The binder covers a surface of a bacterial BrnT family toxin that runs across several strands and their adjoining loops and onto neighbouring helices, including the one at the end of the chain. The surface is chemically mixed, with aspartates and glutamates lying among aromatic and aliphatic side chains. The binder was a helical minibinder of 88 residues.

Target sequence: MRIRWHEPKRQQVLSQRQIDVAQLDELFELPYIEDQRNDDPEQYRVIGFAGGRLVSFIIEYREDQFGDFVWVVTAWHATLQEQRAYEREVY

Starting binder sequence: MSVAEIKEQLREYQKQLRAVRRALKATGGSPEAAAQRDALLRSIYDFLSSDPNLAFLSEEVRALGSETDPKAKEEAGQKALQKGLFKL

Modelled complex:
């Protein structure tokens, strides 16, 4: 799966939250949950493990001349509510 | 089908469900887009019902098959696809 991001935003999230959005690759290889966060722009939240921690990412499903890719908007450490949702759906 | 082939089909159904939602939004719920959604949900139901490797989804498949409200049926389909992907 191809994953892309805005590099200045990646550096911002890394410095402010100690999350590297490039680690979304790891999330897709492990159990995760997804829900639609917004219609316009069409955005989804995915919650799963990346970098050994439970993380929430905001993503978009996009397409270019090489096919489908996922655009990462931002990320944060899963809130308590999000952790509970993950545990209910995965376990 | 192999587990890998089943997972690929489940991801393809998720992509198709996103495309149908876009069509419904873009057309204001046209009969053609609604028919596409209904046909897709039927295909998902048939697929999830057909493979012994997906028998663990029996509750989700039953909910999908019994739901009559189109939006609730769509949500049931999405939930079944997600559970198939991370439990399989």
């Amino acid at each position: 799966m191809r994953i892309r991001w805005h590099e200045p935003k990646r550096q911002q999230v890394l410095s402010q939250r100690q999350i590297d959005v490039a680690q979304l690759d790891e999330l897709f290889e492990l159990p995760y949950i997804e829900d639609q966060r917004n219609d316009d722009p069409e955005q989804y939240r995915v919650i799963g493990f990346a970098g050994g921690r439970l993380v929430s990412f905001i993503i978009e499903y996009r397409e270019d001349q090489f096919g489908d890719f996922v655009w990462v908007v931002t990320a944060w450490h899963a809130t308590l509510q999000e952790q509970r949702a993950y545990e209910r759906e995965v376990y | 089908m192999s587990v890998a082939e089943i997972k690929e089909q489940l991801r393809e159904y998720q992509k198709q469900l996103r495309a149908v939602r876009r069509a419904l939004k873009a057309t204001g719920g046209s009969p053609e887009a609604a028919a596409q959604r209904d046909a897709l949900l039927r295909s998902i139901y048939d697929f999830l019902s057909s493979d012994p490797n997906l028998a663990f989804l029996s509750e989700e498949v039953r909910a999908l098959g019994s739901e009559t409200d189109p939006k609730a049926k769509e949500e049931a389909g999405q939930k079944a696809l997600q559970k198939g992907l991370f439990k399989l």

Nothing was measured in a laboratory: the structures were predicted, and each effect was judged from the model's rating of the interface.

The starting design met the target with its first and fourth helices. Along the first, Lys15 formed a salt bridge with the target's Asp68, Arg18 lay against the target's Tyr44 and Tyr61, Arg22 paired with the target's Glu42, and Lys25 gave a hydrogen bond to the backbone of the target's Asp39. On the fourth, Phe86 rested on the target's Pro31, Glu89 and Val90, while Gln82 and Lys87 hydrogen-bonded to the target backbone at Glu34 and Val90, respectively. Each candidate was made from the running best and compared with it.

With leucine in place of Lys15, on the binder's first helix, computed binding went down sharply. The lysine had laid its chain against Asp68, on a target strand, and paired with its carboxylate. Leucine offers hydrocarbon but no charge, and the candidate could not be placed on the target with confidence. The missing salt bridge was a likely contributor. The starting design remained the running best.

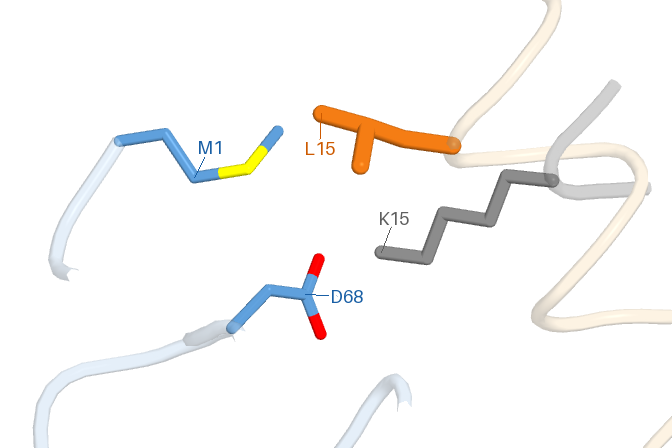
Leucine in place of Lys15 near the target's Met1 and Asp68, with the old side chain in gray, the new one in orange and target residues in blue. In every panel, a dashed line is a polar contact in that particular model; the description keeps to bonds found in a majority of the models.

Threonine in place of Ile6, near the start of the same helix, improved the modelled interface. Neither residue kept a steady hold on the target, but contacts appeared elsewhere: the binder's Arg11 hydrogen-bonded to the backbone of the target's Phe28, and its Phe86 reached the target's Tyr32 and Ile33. The smaller, more polar side chain may have let the helices settle differently, an indirect effect at most. Thr6 was carried forward.

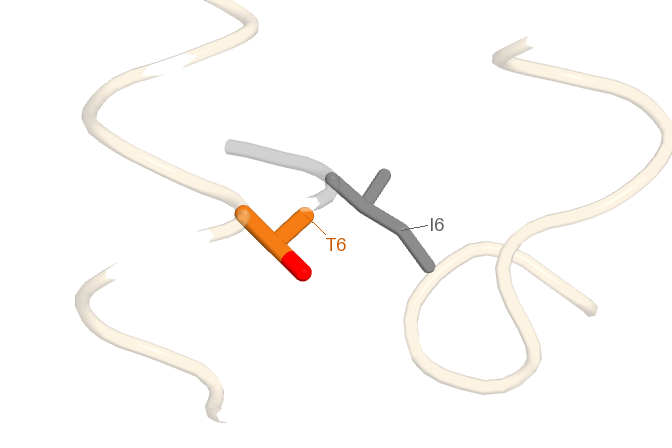
Threonine in place of the binder's Ile6, with no target residue near enough to be drawn.

A candidate with glutamate in place of Arg11 was predicted to bind much more weakly. The hydrogen bond from this first-helix position to the backbone of the target's Phe28 disappeared, and the glutamate found no lasting partner. The binder's Phe86 also drew away from the target's Ile33, Tyr86 and Glu89. A carboxylate can neither donate a hydrogen bond to a backbone carbonyl nor cover nonpolar surface well, which probably left it little to do here. The substitution was dropped.

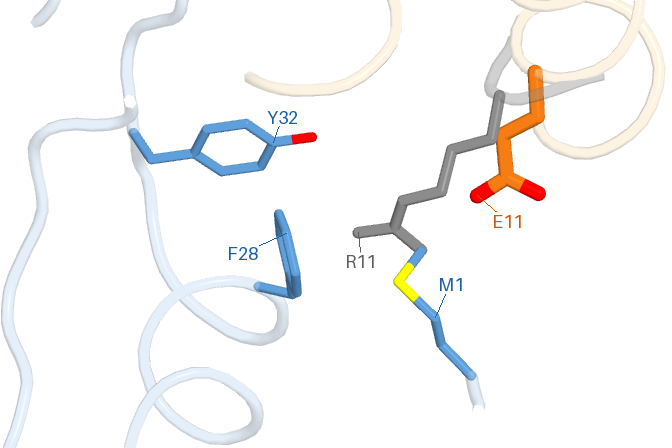
Glutamate in place of the binder's Arg11, shown with the target's Met1, Phe28 and Tyr32.

The next candidate combined leucine in place of Arg22, histidine in place of Leu85 and glutamine in place of Phe86, and the predicted loss was large. No reliable binding arrangement emerged. In the running best, Arg22 had paired with the target's Glu42, Leu85 had only grazed the target's Tyr32, and Phe86 had nestled among the target's Pro31, Tyr32, Ile33, Tyr86, Glu89 and Val90. Removing a charge pair and a well-packed ring together could plausibly unseat both contacting helices, but the blame could not be divided. None of these changes was kept.

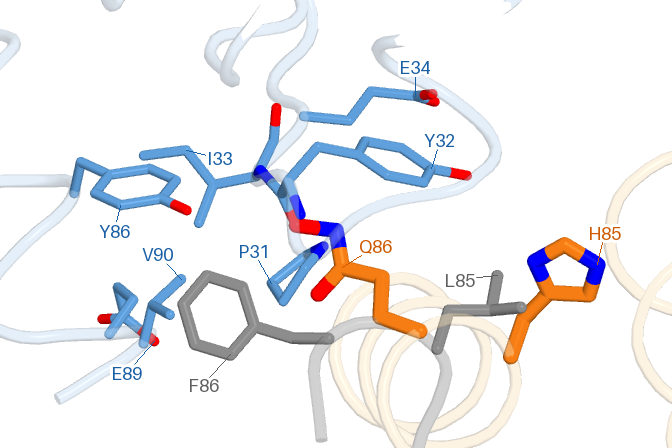
Glutamine in place of Phe86 and histidine in place of Leu85 on the binder, with target residues including Pro31, Tyr32, Ile33 and Val90.

When the first helix received arginine in place of Lys15, phenylalanine in place of Arg18 and tryptophan in place of Lys25, the modelled interface deteriorated severely. The lysines had formed salt bridges with the target's Asp68 and Asp39, and the arginine had lain against the target's Tyr44 and Tyr61. Afterwards the binder's position was too uncertain for contacts to be read. Bulky neutral rings may have been poor replacements for flexible cations on this acidic stretch, although the combination did not single out a cause. The running best was unchanged.

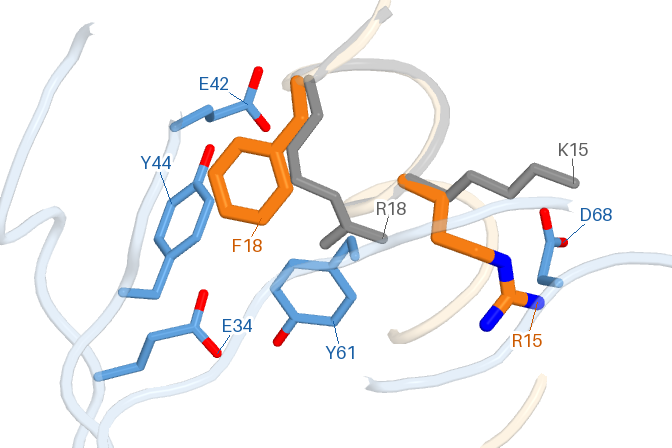
Phenylalanine in place of Arg18 and arginine in place of Lys15, laid onto the earlier design's pose beside the target's Glu34, Glu42, Tyr44, Tyr61 and Asp68.

On its own, arginine in place of Lys15 was expected to reduce affinity greatly. The salt bridge with the target's Asp68 survived, but the close packing against that residue did not. The binder also lost the hydrogen bond from Arg11 to the target's Phe28, and its Phe86 parted from the target's Tyr32 and Tyr86. Positive charge alone was evidently insufficient: the longer arginine, with its broad guanidinium group, may have met the aspartate in a geometry that disturbed the rest of the interface. Lys15 stayed.

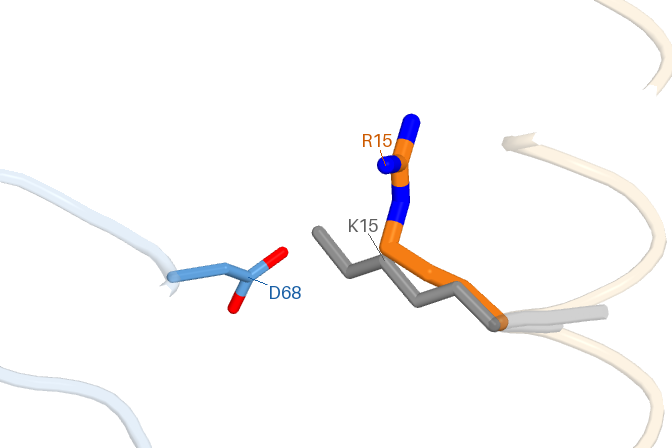
Arginine in place of the binder's Lys15, beside the target's Asp68.

Tyrosine in place of Arg22, farther along the first helix, sent computed binding steeply down. The arginine had formed a salt bridge with Glu42 in a target loop, and with tyrosine the model found no convincing way to seat the binder. A phenol can hydrogen-bond to a carboxylate, but it lacks the charge and flexible reach of arginine, either of which may have mattered. The candidate was set aside.

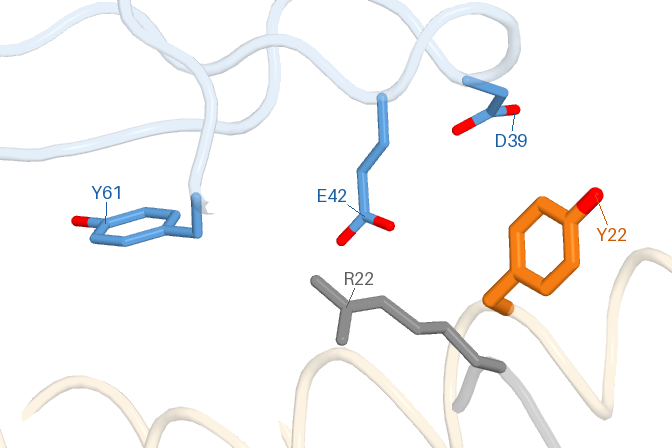
Tyrosine in place of the binder's Arg22, with the target's Asp39, Glu42 and Tyr61.

Arginine in place of Lys7, early in the first helix, brought a predicted gain. The lysine had made no persistent contact, whereas the arginine brushed the target's Phe28. Farther along, the binder's Arg22 acquired a hydrogen bond to the backbone of the target's Tyr61. Extra reach may have helped at this edge of the interface, though so light a touch explained the result only in part. The running best now held Thr6 and Arg7.

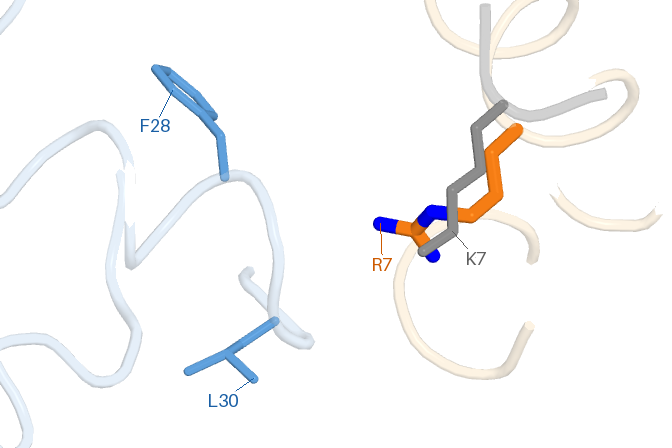
Arginine in place of the binder's Lys7, near the target's Phe28 and Leu30.

A candidate carrying lysine in place of Arg7, arginine in place of Lys15 and tyrosine in place of Phe86 was predicted to bind more weakly. The binder shifted on the target. Its residue 7 lost touch with the target's Phe28, Arg15 maintained the salt bridge to the target's Asp68, and the new tyrosine lay on the target's Leu30 and Pro31, outside most of the pocket that phenylalanine had occupied. The binder's Lys79 gained a salt bridge to the target's Glu89, and its Gln82 met the target's Tyr32, but its Arg11, Arg22 and Gln82 all lost hydrogen bonds to the target backbone. The added hydroxyl may have fitted the pocket poorly, though its effect was not isolated. The candidate was not retained.

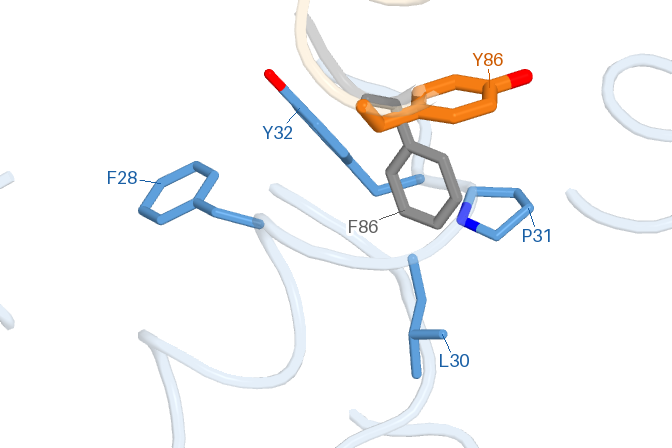
Tyrosine in place of Phe86, with the old binder laid onto the new pose beside the target's Phe28, Leu30, Pro31 and Tyr32.

With phenylalanine in place of Gln14, in the middle of the first helix, the modelled interface deteriorated markedly. The glutamine had made only glancing contact with the target's Tyr32, and the ring found no steady partner at all. Elsewhere the binder's Gln82 and Lys87 even gained packing, against the target's Ile33 and Val90 respectively. These contacts did not account for so large a loss. Gln14 was kept.

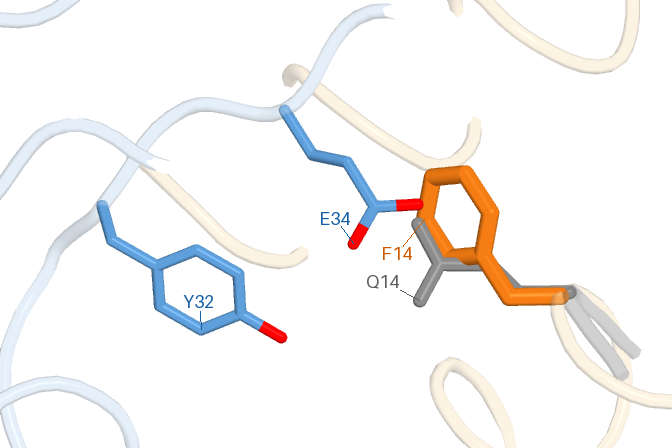
Phenylalanine in place of the binder's Gln14, with the target's Tyr32 and Glu34.

Isoleucine in place of Lys25, late in the first helix, produced a large predicted loss. The lysine had engaged the target's loop residue Asp39 through both a salt bridge and a backbone hydrogen bond, whereas isoleucine merely leaned against it. The binder's Arg22 gained packing against the target's Glu42 but gave up its bond to the backbone of the target's Tyr61. Nonpolar contact with an acidic loop was apparently a poor exchange for polar pairing, and the lysine stayed.

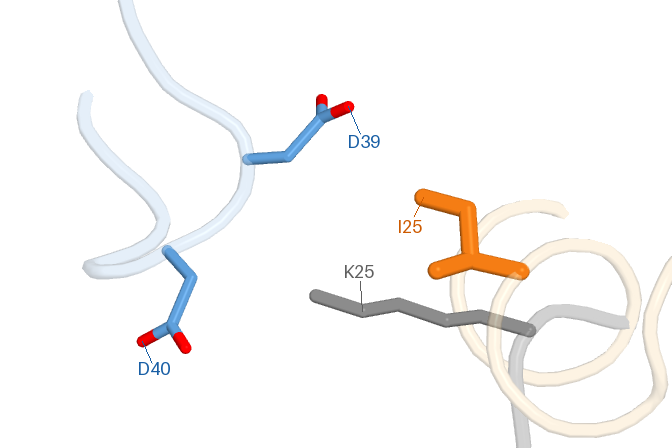
Isoleucine in place of the binder's Lys25, beside the target's Asp39 and Asp40.

Leucine in place of Lys15 was then tried in the design containing Thr6 and Arg7, and computed binding again went far down. Without the salt bridge to the target's Asp68, the binder once more had no dependable placement. The substitutions gained earlier in the helix had seemingly not relieved its reliance on this lysine, and the running best stood.

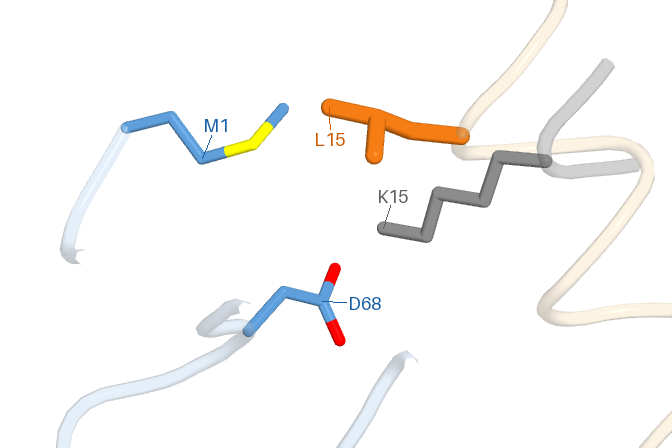
Leucine in place of the binder's Lys15, with the target's Met1 and Asp68.

Arginine in place of Lys25 was expected to reduce affinity. The lysine's bonds to the target's Asp39 gave way to a salt bridge with the target's Glu42, already the partner of the binder's Arg22, and Arg22 lost its hydrogen bond to the backbone of the target's Tyr61. Together with the isoleucine result, this suggested that the position needed a positive group delivered specifically to Asp39. The substitution was not adopted.

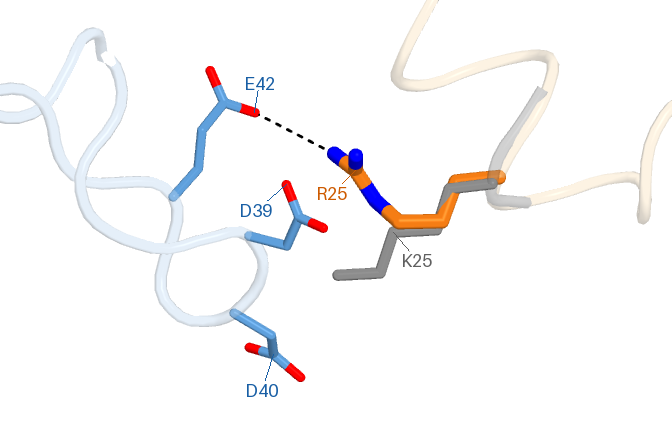
Arginine in place of the binder's Lys25, with the target's Asp39, Asp40 and Glu42.

With phenylalanine in place of Arg11, the binder was predicted to bind more tightly. Where the arginine had hydrogen-bonded to the backbone of the target's Phe28, the ring settled against the target's Met1 and Tyr32, and the binder's Arg7 took over the bond to Phe28. The design thus appeared to gain nonpolar packing without sacrificing the polar link, whereas glutamate at this position had supplied neither. Phe11 joined the running best.

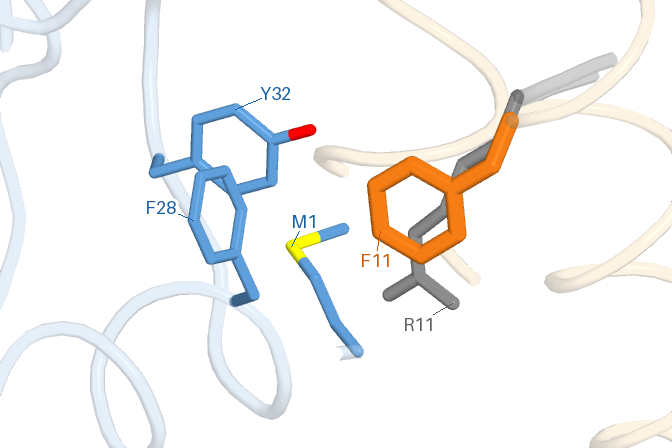
Phenylalanine in place of the binder's Arg11, shown with the target's Met1, Phe28 and Tyr32.

Lysine in place of Arg18, lysine in place of Arg22 and arginine in place of Phe86 came together in a candidate whose computed binding went down heavily. The model could not settle on a trustworthy complex. Arg18 had rested on the target's Tyr44 and Tyr61, Arg22 had linked the target's Glu42 with the backbone of Tyr61, and Phe86 had filled the pocket around the target's Ile33 and Val90. Lysine lacks arginine's flat, multiply hydrogen-bonding head, and burying a charge in a largely nonpolar pocket is costly, so any of the changes could have contributed. All were discarded.

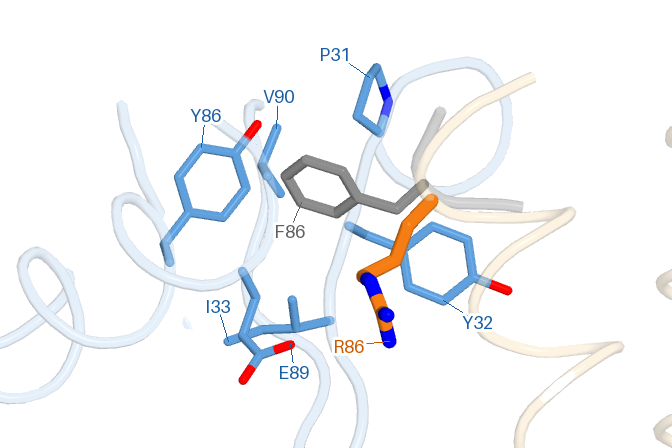
Arginine in place of the binder's Phe86, among the target's Pro31, Tyr32, Ile33, Tyr86, Glu89 and Val90.

With valine in place of Ile44 on the second helix, and tyrosine in place of Glu74 and alanine in place of Gly84 on the fourth, the modelled interface improved. None of these positions contacted the target consistently, before or after. However, the binder's Arg21 gained a hydrogen bond to the target's Gln36, and its Lys83 formed a salt bridge with the target's Glu89. Alanine favors a helix more than glycine does, and altered packing within the binder might have adjusted its contacting face, but no single substitution could be credited. All three were carried forward.

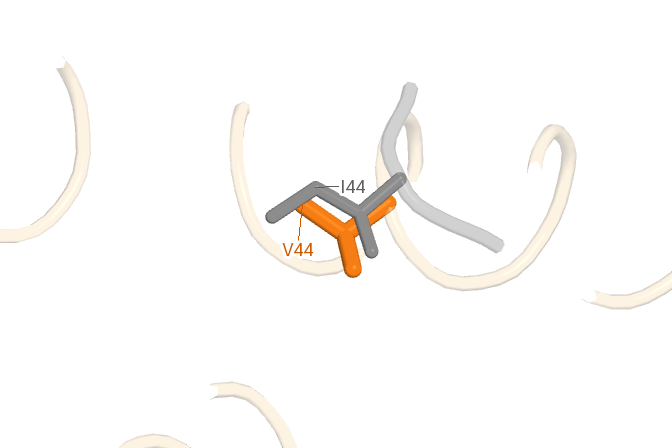
Valine in place of the binder's Ile44, with no target residue close enough to appear.

Histidine in place of Phe86 gave a large predicted loss. The imidazole still touched the target's Tyr32, Ile33 and Val90 and added a hydrogen bond to the backbone of Tyr32, but it no longer packed against the target's Pro31, Tyr86 or Glu89. On the binder's first helix, Arg7 and Arg22 lost their bonds to the target backbone and Phe11 left the target's Tyr32, although Arg22 gained packing against the target's Glu42. The new hydrogen bond apparently could not compensate for a smaller, more polar ring. Phe86 was retained.

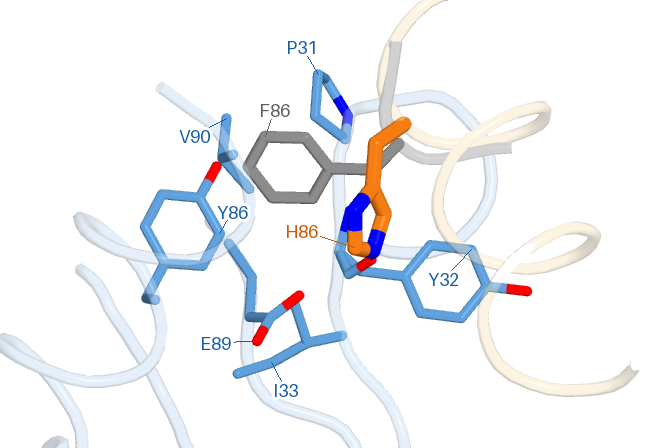
Histidine in place of the binder's Phe86, with the target's Pro31, Tyr32, Ile33, Tyr86, Glu89 and Val90.

Methionine in place of Phe86 was expected to reduce affinity substantially. It preserved contact with the target's Ile33, Glu89 and Val90 but lost the target's Pro31, Tyr32 and Tyr86, the ring-bearing residues of the pocket. Hydrophobicity alone therefore seemed inadequate, probably because a slender, flexible chain could not span the site as a broad aromatic ring did. The running best did not change.

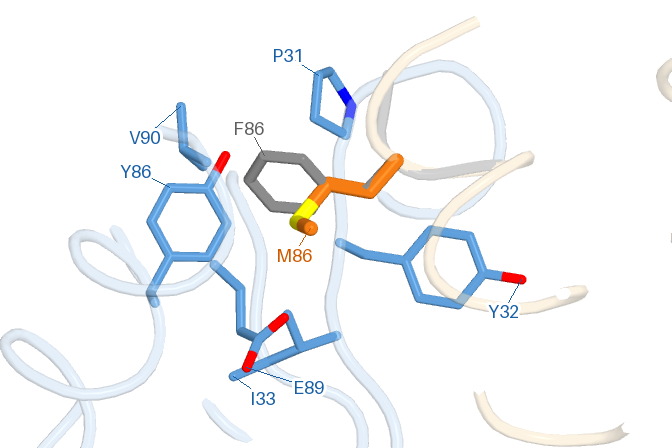
Methionine in place of the binder's Phe86, with the target's Pro31, Tyr32, Ile33, Tyr86, Glu89 and Val90.

The best design overall carried Thr6, Arg7, Phe11, Val44, Tyr74 and Ala84. It was predicted to bind far more tightly than the starting design, and its interface was modelled with confidence.

Final binder sequence: MSVAETREQLFEYQKQLRAVRRALKATGGSPEAAAQRDALLRSVYDFLSSDPNLAFLSEEVRALGSETDPKAKYEAGQKALQKALFKL

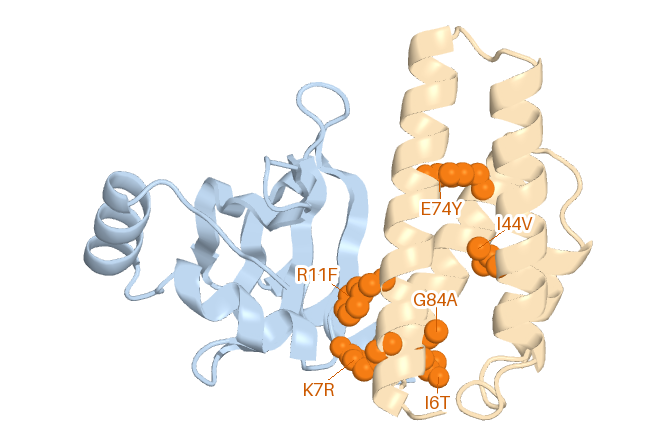
The whole final complex, with the target in pale blue, the binder in pale orange and the side chains that differ from the start as orange spheres.

Against this target, the predictions favored a row of basic side chains on the binder's first helix: Lys15 for the target's Asp68, Arg22 for its Glu42 and the backbone of its Tyr61, and Lys25 for its Asp39. Alongside them, Arg18 lay on the target's Tyr44 and Tyr61 and Arg21 bonded to the target's Gln36, though neither was varied alone. Toward the start of that helix, the preferred arrangement was an aromatic Phe11 against the target's Met1 and Tyr32, with Arg7 reaching the backbone of the target's Phe28. On the fourth helix, the predictions favored phenylalanine at position 86, spanning the pocket between the target's Pro31 to Ile33 segment and its terminal helix, with polar contacts from the binder's Gln82, Lys83 and Lys87 around it. Changes away from the contact surface also brought predicted gains, presumably by adjusting how these side chains were presented.

The predictions disfavored neutral replacements for the binder's salt-bridging residues at 15, 22 and 25, an acid at 11, phenylalanine at 14, and histidine or methionine at 86. They also disfavored arginine for lysine at 15 and 25, where the length and shape of the side chain appeared to matter along with its charge.